The target is an SCP2 domain-containing protein from Myxococcota, and the sequence used here may be just one domain of it. The binding site spans a helical face rich in acidic side chains, the neighbouring strands and the short loop between them.

Target sequence: MSELFWSEPYNERYVDALNRDDRFQKAAKKLDDAVVFRCFDTPEGKDVSVTYRIEKGAVSMERREGPSPSPAIREEPIEGAFARSSAPYDLWVKLDKGEVSVARAIASPDYRVEGSKLKIMRHMAVFQAMAAVGADTPKRYD

The binder is a nanobody (VHH) of 114 residues, which starts as: QVQLVESGGGLVQAEGSLRLSCLVSGDSSAQRIYGWYRQAPGKQREFVARIWHRTKEQYADSVRGRFTISKDNSKKTLYLQMGSLQPEDTAVYYCRLILGRNYWGQGTQVTVSS

Structure prediction before any mutation:
């Protein structure tokens, strides 16, 4: 275990892993857009929002955080991204460990998906690759 | 503390050539994505060229065939070789490094005269 899941050092390592991963690069080859992931109530007492900008496979992040519960994070508008997924930390941990499938998480009231339903479905392989890379990226959960 | 410093800009006649350099300091030796972007007055910053680990390269259509991105890992320097320059290439050129988040240089002015 090295970096705390959803910490800034972890998120930096994760972006580097996406940029090196053949599954993600194949899935995201033609995508020029952004996705947002939000994590509420981290072990550090924070809410975190990360925008992943995808430029035909190249990924960079813009990371924001605030003390939980952070109105700045929870009420931020979804602009400039085609999808946003939000969940509490404990649910992200279950997803990362494979204890809950993405399909079951989407049915949960604690998991919130916003954005273009059509574009999300068209790019499901991107999200699947992002999840696979996440699972392969070393982290600790506390 | 990653720092990017561009150099090699200047005034050049149309159809001329320039080579831009970007010295990268503070970066570890891990595989990275490097790029060049440019911004003309009153316009948004636009993509010019990007180089990936293992020499994958991408170019904007407007520069394909005229510009070449490369890097020299021993000198920690990213290059943009610009040929067949036209007045439309006049802009401030920025070096970019993706290391989780974006890192940008301060830019170097390129001016192409008729």
């Amino acid at each position: 275990m090295s970096e705390l899941f959803w910490s800034e050092p972890y998120n930096e390592r994760y972006v580097d892993a996406l940029n090196r991963d053949d599954r993600f690069q194949k899935a995201a080859k033609k995508l020029d857009d952004a996705v947002v992931f939000r994590c509420f109530d981290t072990p550090e007492g924070k809410d975190v929002s990360v925008t992943y900008r995808i430029e035909k496979g190249a990924v960079s992040m813009e990371r924001r955080e605030g003390p939980s519960p952070s109105p700045a994070i929870r009420e931020e508008p979804i602009e400039g991204a085609f999808a946003r997924s939000s969940a509490p930390y404990d649910l992200w941990v279950k997803l990362d460990k494979g204890e809950v499938s993405v399909a079951r998480a989407i049915a949960s009231p604690d998991y919130r998906v916003e954005g273009s339903k059509l574009k999300i479905m068209r790019h499901m392989a991107v999200f699947q690759a992002m999840a696979a890379v996440g699972a392969d990226t070393p982290k600790r959960y506390d | 503390q990653v720092q990017l410093v561009e150099s090699g800009g200047g005034l050049v006649q149309a159809e001329g050539s320039l080579r831009l350099s970007c010295l990268v300091s503070g970066d570890s030796s891990a595989q990275r994505i490097y790029g060049w972007y440019r911004q003309a007055p009153g316009k948004q910053r636009e993509f010019v060229a990007r180089i990936w680990h293992r020499t994958k390269e991408q170019y904007a259509d407007s520069v394909r065939g005229r510009f070449t991105i490369s890097k020299d890992n021993s000198k920690k320097t990213l290059y943009l070789q610009m040929g067949s320059l036209q007045p439309e290439d006049t802009a401030v050129y920025y070096c970019r490094l993706i290391l989780g988040r974006n890192y940008w240089g301060q830019g170097t002015q390129v001016t192409v005269s008729s």

All structures and binding effects described here are predicted by computation, and none is measured in a laboratory. Residues are numbered sequentially along each chain, not by an antibody scheme.

In the starting model, the binder's Tyr37, Arg50 and Arg96 gather around target Glu55. CDR1 and CDR2 meet target Asn19 and Ala58, while CDR3 lies against target Ser60 and Met61 and reaches Glu8. Each round alters the running best, which at first is the starting design.

## Round 1: positions 52 and 54

What does p.Trp52Val + p.Arg54Pro do in CDR2?

Predicted affinity falls sharply, and the starting design stays. Binder Trp52 hydrogen-bonds to the backbone of target Asn19 and rests against Gln25 and Ala58, while binder Arg54 has no lasting partner. The variant cannot be placed reliably on the target. Losing the large ring or stiffening the loop with proline could be responsible, but the round does not separate them.

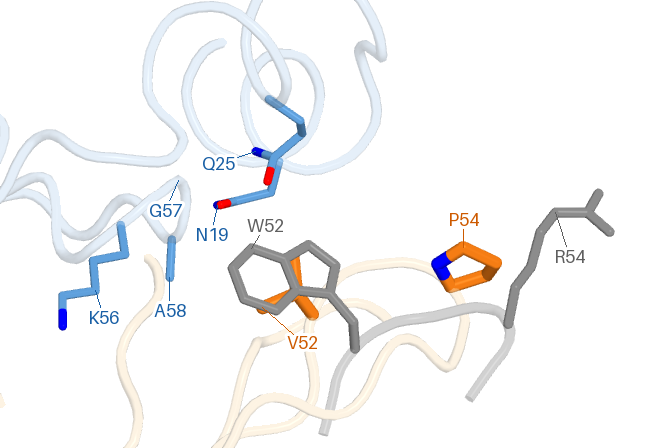
The site of p.Trp52Val + p.Arg54Pro near target Asn19, Gln25 and Ala58, with old side chains in gray, new ones in orange and target residues in blue. Throughout, dashed lines are the polar contacts of just the one model drawn; only those that persist from model to model count as bonds in the text.

## Round 2: position 33

How does p.Ile33Val fare in CDR1?

It scores above the starting design and becomes the running best. Isoleucine touches target Asn19 and Ala58, whereas valine, one carbon smaller, touches only Asn19. Binder Arg96 also loses its hydrogen bond to target Ser60. Since contacts are only lost, they do not explain the gain.

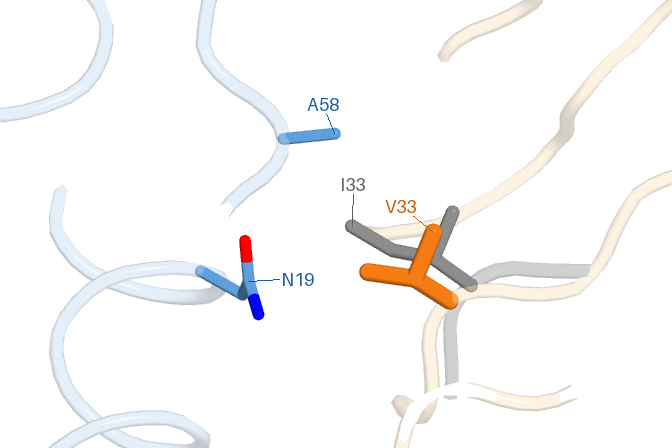
The p.Ile33Val replacement beside target Asn19 and Ala58.

## Round 3: position 100

What follows from p.Gly100Val in CDR3?

The variant badly underperforms the running best in silico and is dropped. Binder Gly100 forms a backbone-to-backbone hydrogen bond with target Met61, and with valine no dependable binding arrangement emerges. Where two backbones come this close, there may be no room for a branched side chain.

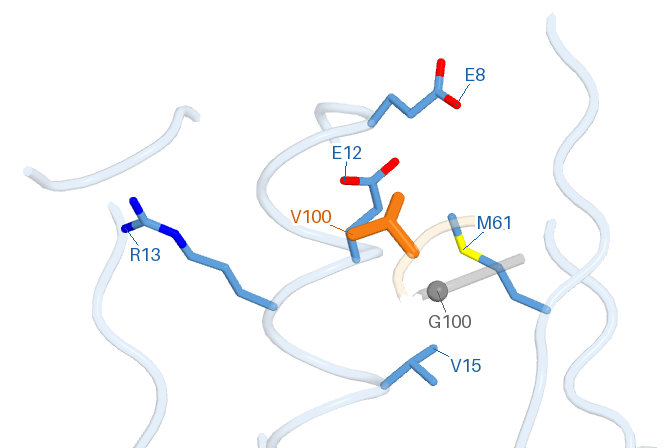
The p.Gly100Val variant laid onto the earlier pose, with target Glu12, Val15 and Met61.

## Round 4: position 99

What happens one residue earlier, with p.Leu99Arg?

Predicted affinity rises, and Arg99 joins Val33 in the running best. Leucine only grazes target Glu12, but arginine lies against it and forms a salt bridge. Binder Trp52 also gains a hydrogen bond to target Gln25. A long, positive side chain plausibly suits this acidic helix better than a hydrophobic one.

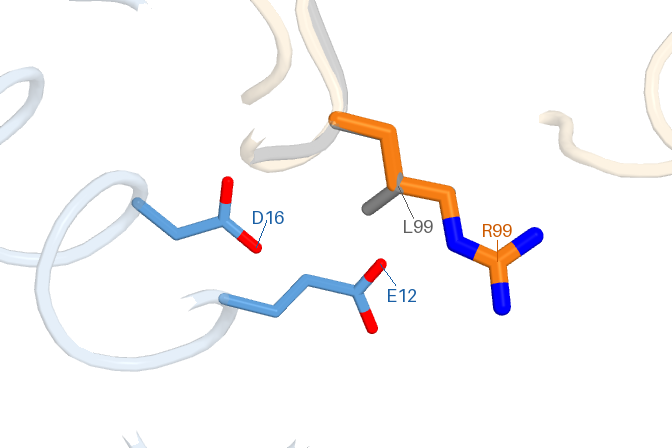
The p.Leu99Arg replacement with target Glu12 and Asp16.

## Round 5: positions 53 and 100

How does p.His53Gly + p.Gly100Val compare?

It scores far below the running best, so neither replacement is kept. Beforehand, binder His53 leans on target Arg20 and binder Gly100 bonds to target Met61; afterwards, the binder's placement is uncertain. Val100 was already damaging alone and may account for the fall, which leaves the effect of Gly53 unknown.

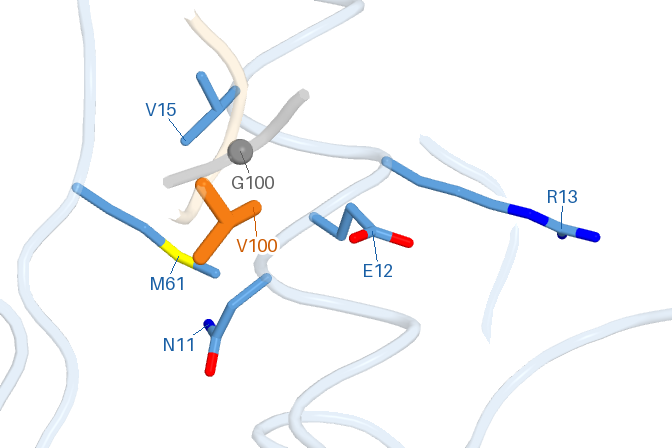
The p.Gly100Val replacement overlaid on the earlier pose, among target Asn11, Glu12, Val15 and Met61.

## Round 6: position 99

What is the effect of p.Arg99Ser?

Predicted affinity holds about level, and the running best keeps Arg99. Serine gives up the salt bridge to target Glu12 and only brushes the helix and strand nearby. Binder Ile98 shifts from target Val59 and Ser60 to Ala58, and binder Gly100 loses its bond to target Met61.

Meanwhile, binder Arg32 meets target Asp16, and binder Arg96 regains its bond to target Ser60. These gains may offset the losses, so the salt bridge appears dispensable.

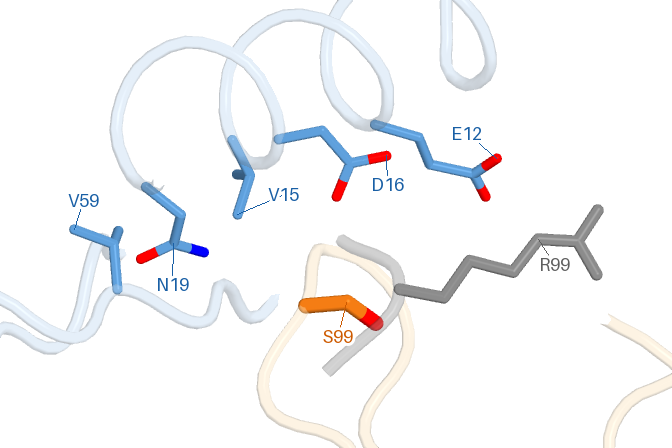
The p.Arg99Ser replacement with target Glu12, Val15, Asp16, Asn19 and Val59.

## Round 7: position 99

And what of p.Arg99Tyr?

Predicted affinity falls steeply, and Arg99 stays. Tyrosine loses the salt bridge and makes only glancing contact with target Glu12 and Asp16, although binder Arg32 again comes to rest on Asp16. Lost charge cannot be the whole reason, because serine is tolerated. Taken with leucine, the result suggests that bulky, uncharged side chains sit poorly beside this acidic patch.

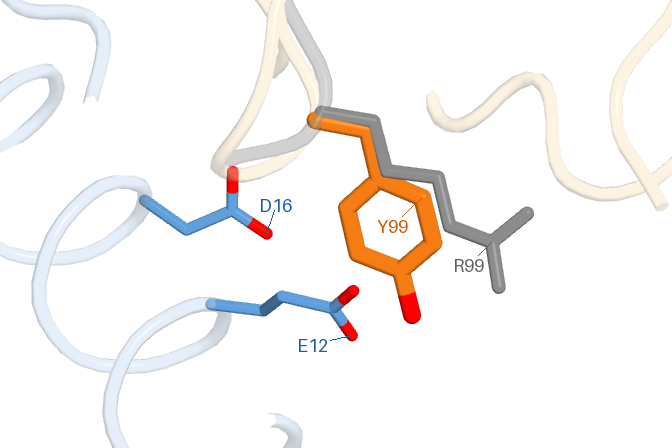
The p.Arg99Tyr replacement next to target Glu12 and Asp16.

## Round 8: position 100

Where does p.Gly100Asp leave the design?

It scores far below the running best and is discarded. The model no longer settles on a trustworthy complex, so the fate of the backbone bond to target Met61 is unknown. Aspartate might be repelled by target Glu12, but neutral valine also does badly, making limited space or a need for glycine's flexibility the likelier shared cause.

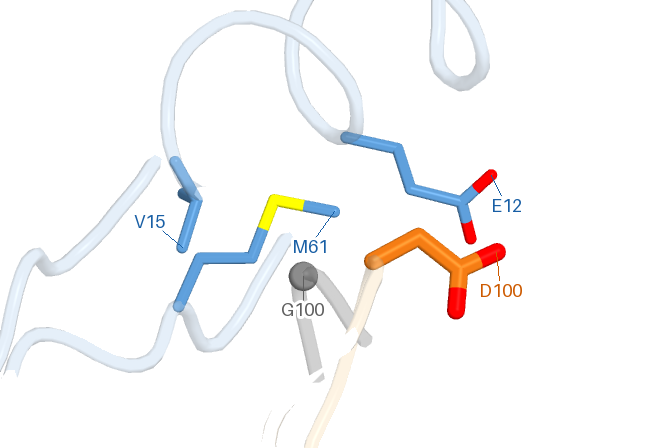
The p.Gly100Asp variant superimposed on the earlier pose, with target Glu12, Val15 and Met61.

## Round 9: position 101

What does p.Arg101His change?

The variant underperforms in silico, and Arg101 remains. Arginine forms a salt bridge with target Glu8, lies along Met61 and Arg63, and hydrogen-bonds to the Arg63 backbone. Histidine still touches target Met61 and bonds to its backbone, but it loses Arg63 and offers Glu8 only a hydrogen bond. The shorter, mostly neutral ring is probably a poorer partner for that glutamate.

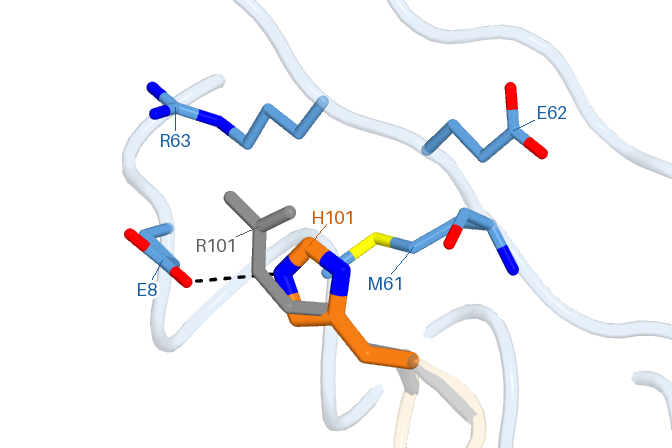
The p.Arg101His replacement with target Glu8, Met61, Glu62 and Arg63.

## Round 10: position 102

How does the design respond to p.Asn102His?

Its predicted affinity falls a long way, and the replacement is set aside. Binder Asn102 hydrogen-bonds to target Ser60, whereas the histidine variant yields no reliable complex to inspect. The ring may be too bulky for this spot beside the strand.

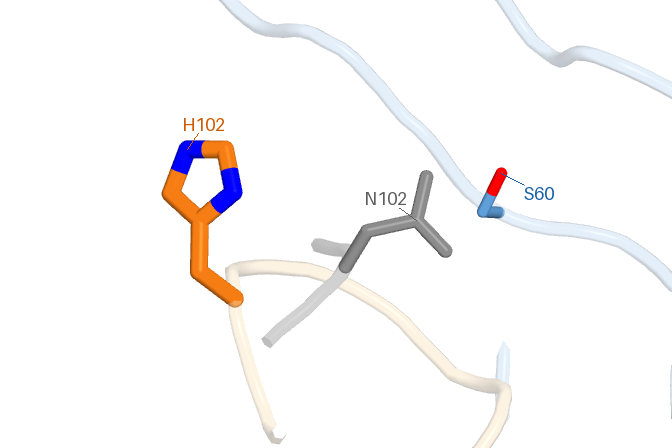
The p.Asn102His replacement beside target Ser60.

## Round 11: position 101

What comes of p.Arg101Lys?

It scores about the same as the running best, which retains Arg101. Lysine preserves the salt bridge to target Glu8 and the contact with Met61, while losing those with Arg63. Histidine also loses target Arg63 but scores lower, so a positive charge reaching Glu8 seems to be what matters.

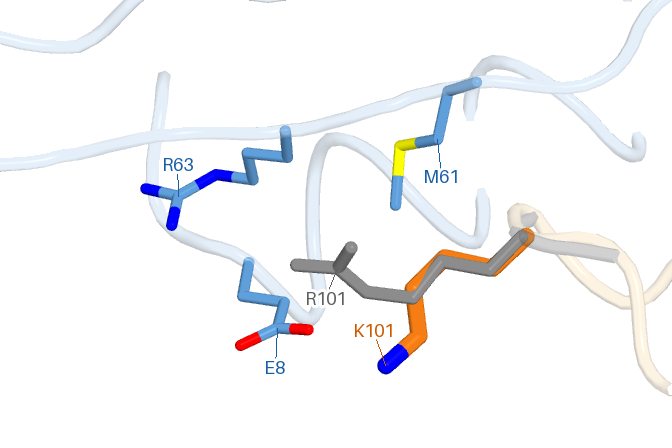
The p.Arg101Lys replacement with target Glu8, Met61 and Arg63.

## Round 12: position 52

Back in CDR2, how does p.Trp52Thr do?

Predicted affinity falls, and threonine is not adopted. Tryptophan hydrogen-bonds to target Gln25 and the Asn19 backbone and covers Ala58, while threonine keeps no consistent contact. The binder's Lys56 also loses its hydrogen bond to target Gln25. A small polar side chain probably cannot reach across this gap.

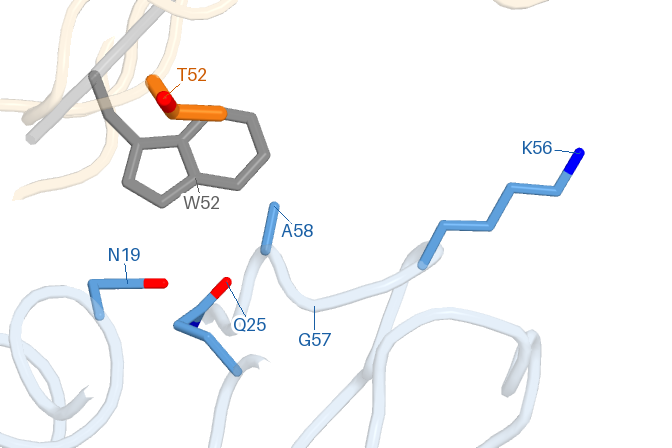
The p.Trp52Thr replacement near target Asn19, Gln25 and Ala58.

## Round 13: position 50

What is the result of p.Arg50Thr?

The variant underperforms by a wide margin in silico, so Arg50 stays. Arginine holds target Glu55 through both a salt bridge and a hydrogen bond to its backbone, and it also lies against Ala58. Threonine does none of this. Hydrogen bonds from binder Trp52 to target Gln25 and from binder Gln58 to the target Lys56 backbone disappear too, suggesting that Arg50 helps seat the rest of CDR2.

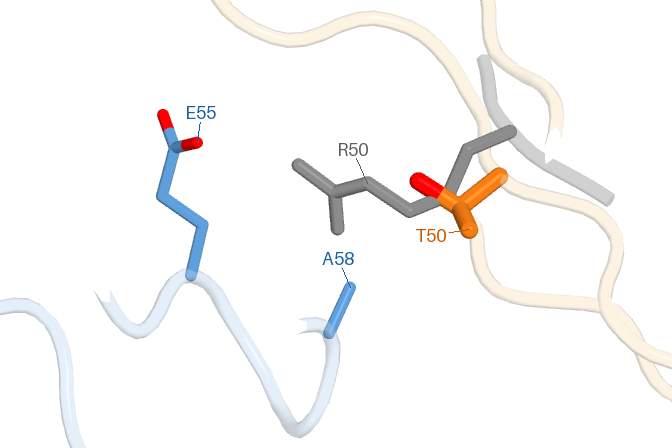
The p.Arg50Thr replacement with target Glu55 and Ala58.

## Round 14: positions 52 and 102

What happens with p.Trp52Ile + p.Asn102Thr?

The pair outperforms the running best in silico, and both replacements are carried forward. Binder Ile52 keeps the contact with target Ala58 without tryptophan's hydrogen bonds. Binder Thr102 only skims target Ser60 and Met61, and binder Arg96 now supplies a hydrogen bond to Ser60 in place of Asn102's. Binder Lys56 loses its bond to target Gln25.

Compact hydrophobic contact may be enough at position 52, but the contacts do not fully explain the gain, and neither replacement can be credited alone.

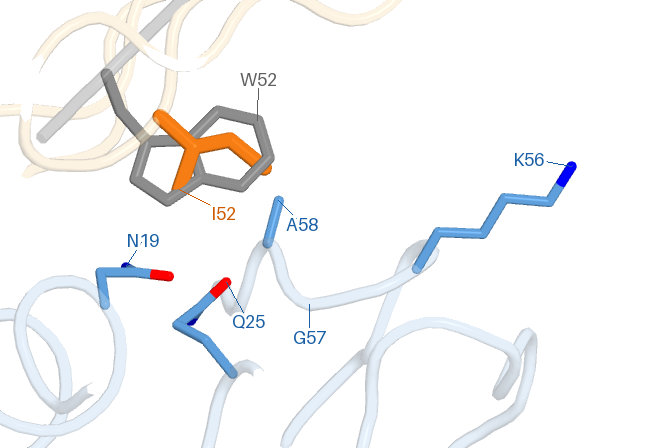
The p.Trp52Ile replacement near target Asn19, Gln25 and Ala58.

## Round 15: positions 52 and 100

How does p.Ile52Met + p.Gly100Pro turn out?

Predicted affinity falls heavily, and both are left behind. In the running best, binder Ile52 touches target Ala58 and binder Gly100 bonds to target Met61; the variant has no well-defined position on the target. Proline restricts the backbone and lacks an amide hydrogen, making it the likelier cause given the other results at position 100, though methionine is not tested alone.

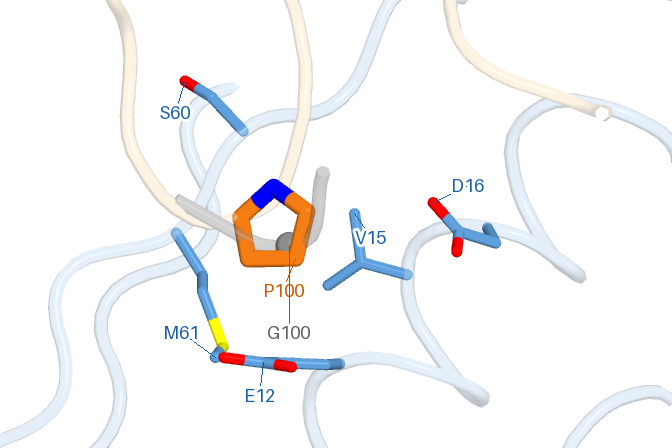
The p.Gly100Pro replacement with target Glu12, Val15, Asp16, Ser60 and Met61.

## Round 16: position 98

What does p.Ile98Tyr do in CDR3?

It scores far below the running best, and Ile98 is retained. Isoleucine fits against target Val59 and Ser60, while the tyrosine complex is too uncertain for its contacts to be read. A long aromatic side chain may crowd the strand and displace CDR3.

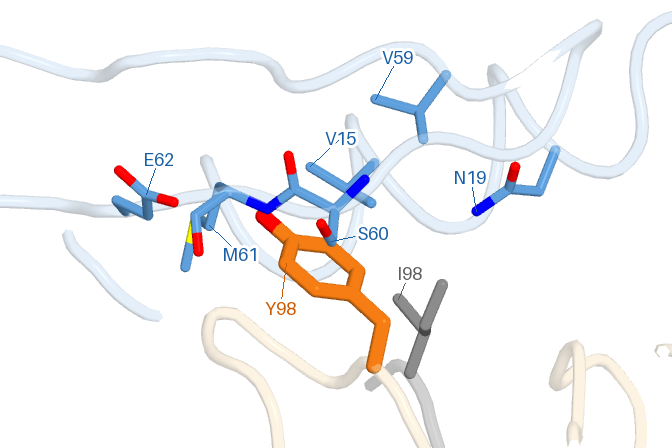
The p.Ile98Tyr variant laid onto the earlier pose, with target Val15, Asn19, Val59, Ser60 and Met61.

## The overall best design

Which design comes out on top?

It is the design from round 14, carrying p.Ile33Val + p.Trp52Ile + p.Leu99Arg + p.Asn102Thr. It scores far above the starting design, and its interface is predicted with confidence.

Final sequence: QVQLVESGGGLVQAEGSLRLSCLVSGDSSAQRVYGWYRQAPGKQREFVARIIHRTKEQYADSVRGRFTISKDNSKKTLYLQMGSLQPEDTAVYYCRLIRGRTYWGQGTQVTVSS

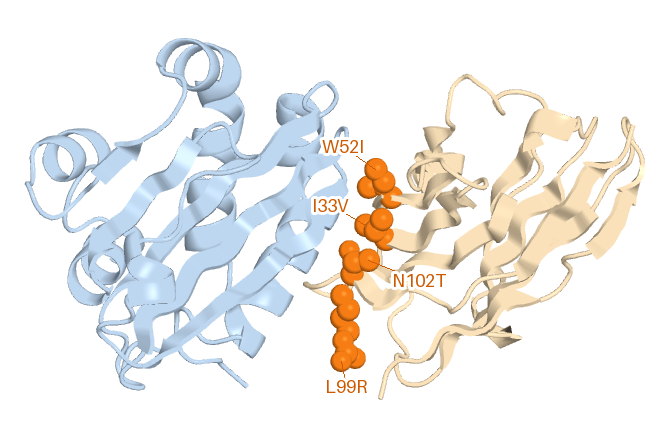
The whole final complex, with the target in pale blue, the binder in pale orange and side chains that differ from the start as orange spheres.

What does this target want from a binder?

The predictions favor long, positive side chains facing its acidic residues. Binder Arg50 is the clearest case, holding target Glu55 together with binder Arg96 and Tyr37. At binder position 101, arginine or lysine pairs with target Glu8. At position 99, arginine pairs with target Glu12, although serine does about as well. The final model also has salt bridges from binder Arg32 to target Asp16 and from binder Arg54 to target Asp22, neither tested in isolation.

Along the strands, the predictions favor a compact fit: binder Gly100 beside the target Met61 backbone, binder Ile98 against target Val59 and Ser60, and a hydrophobic residue at binder position 52 that reaches target Ala58. The best combination seen pairs Ile52 with Thr102, while binder Val33 meets target Asn19 on the helical side.

They disfavor replacing Gly100, putting tyrosine at 98 or 99, putting histidine at 101 or 102, and shortening position 50 or 52 to threonine.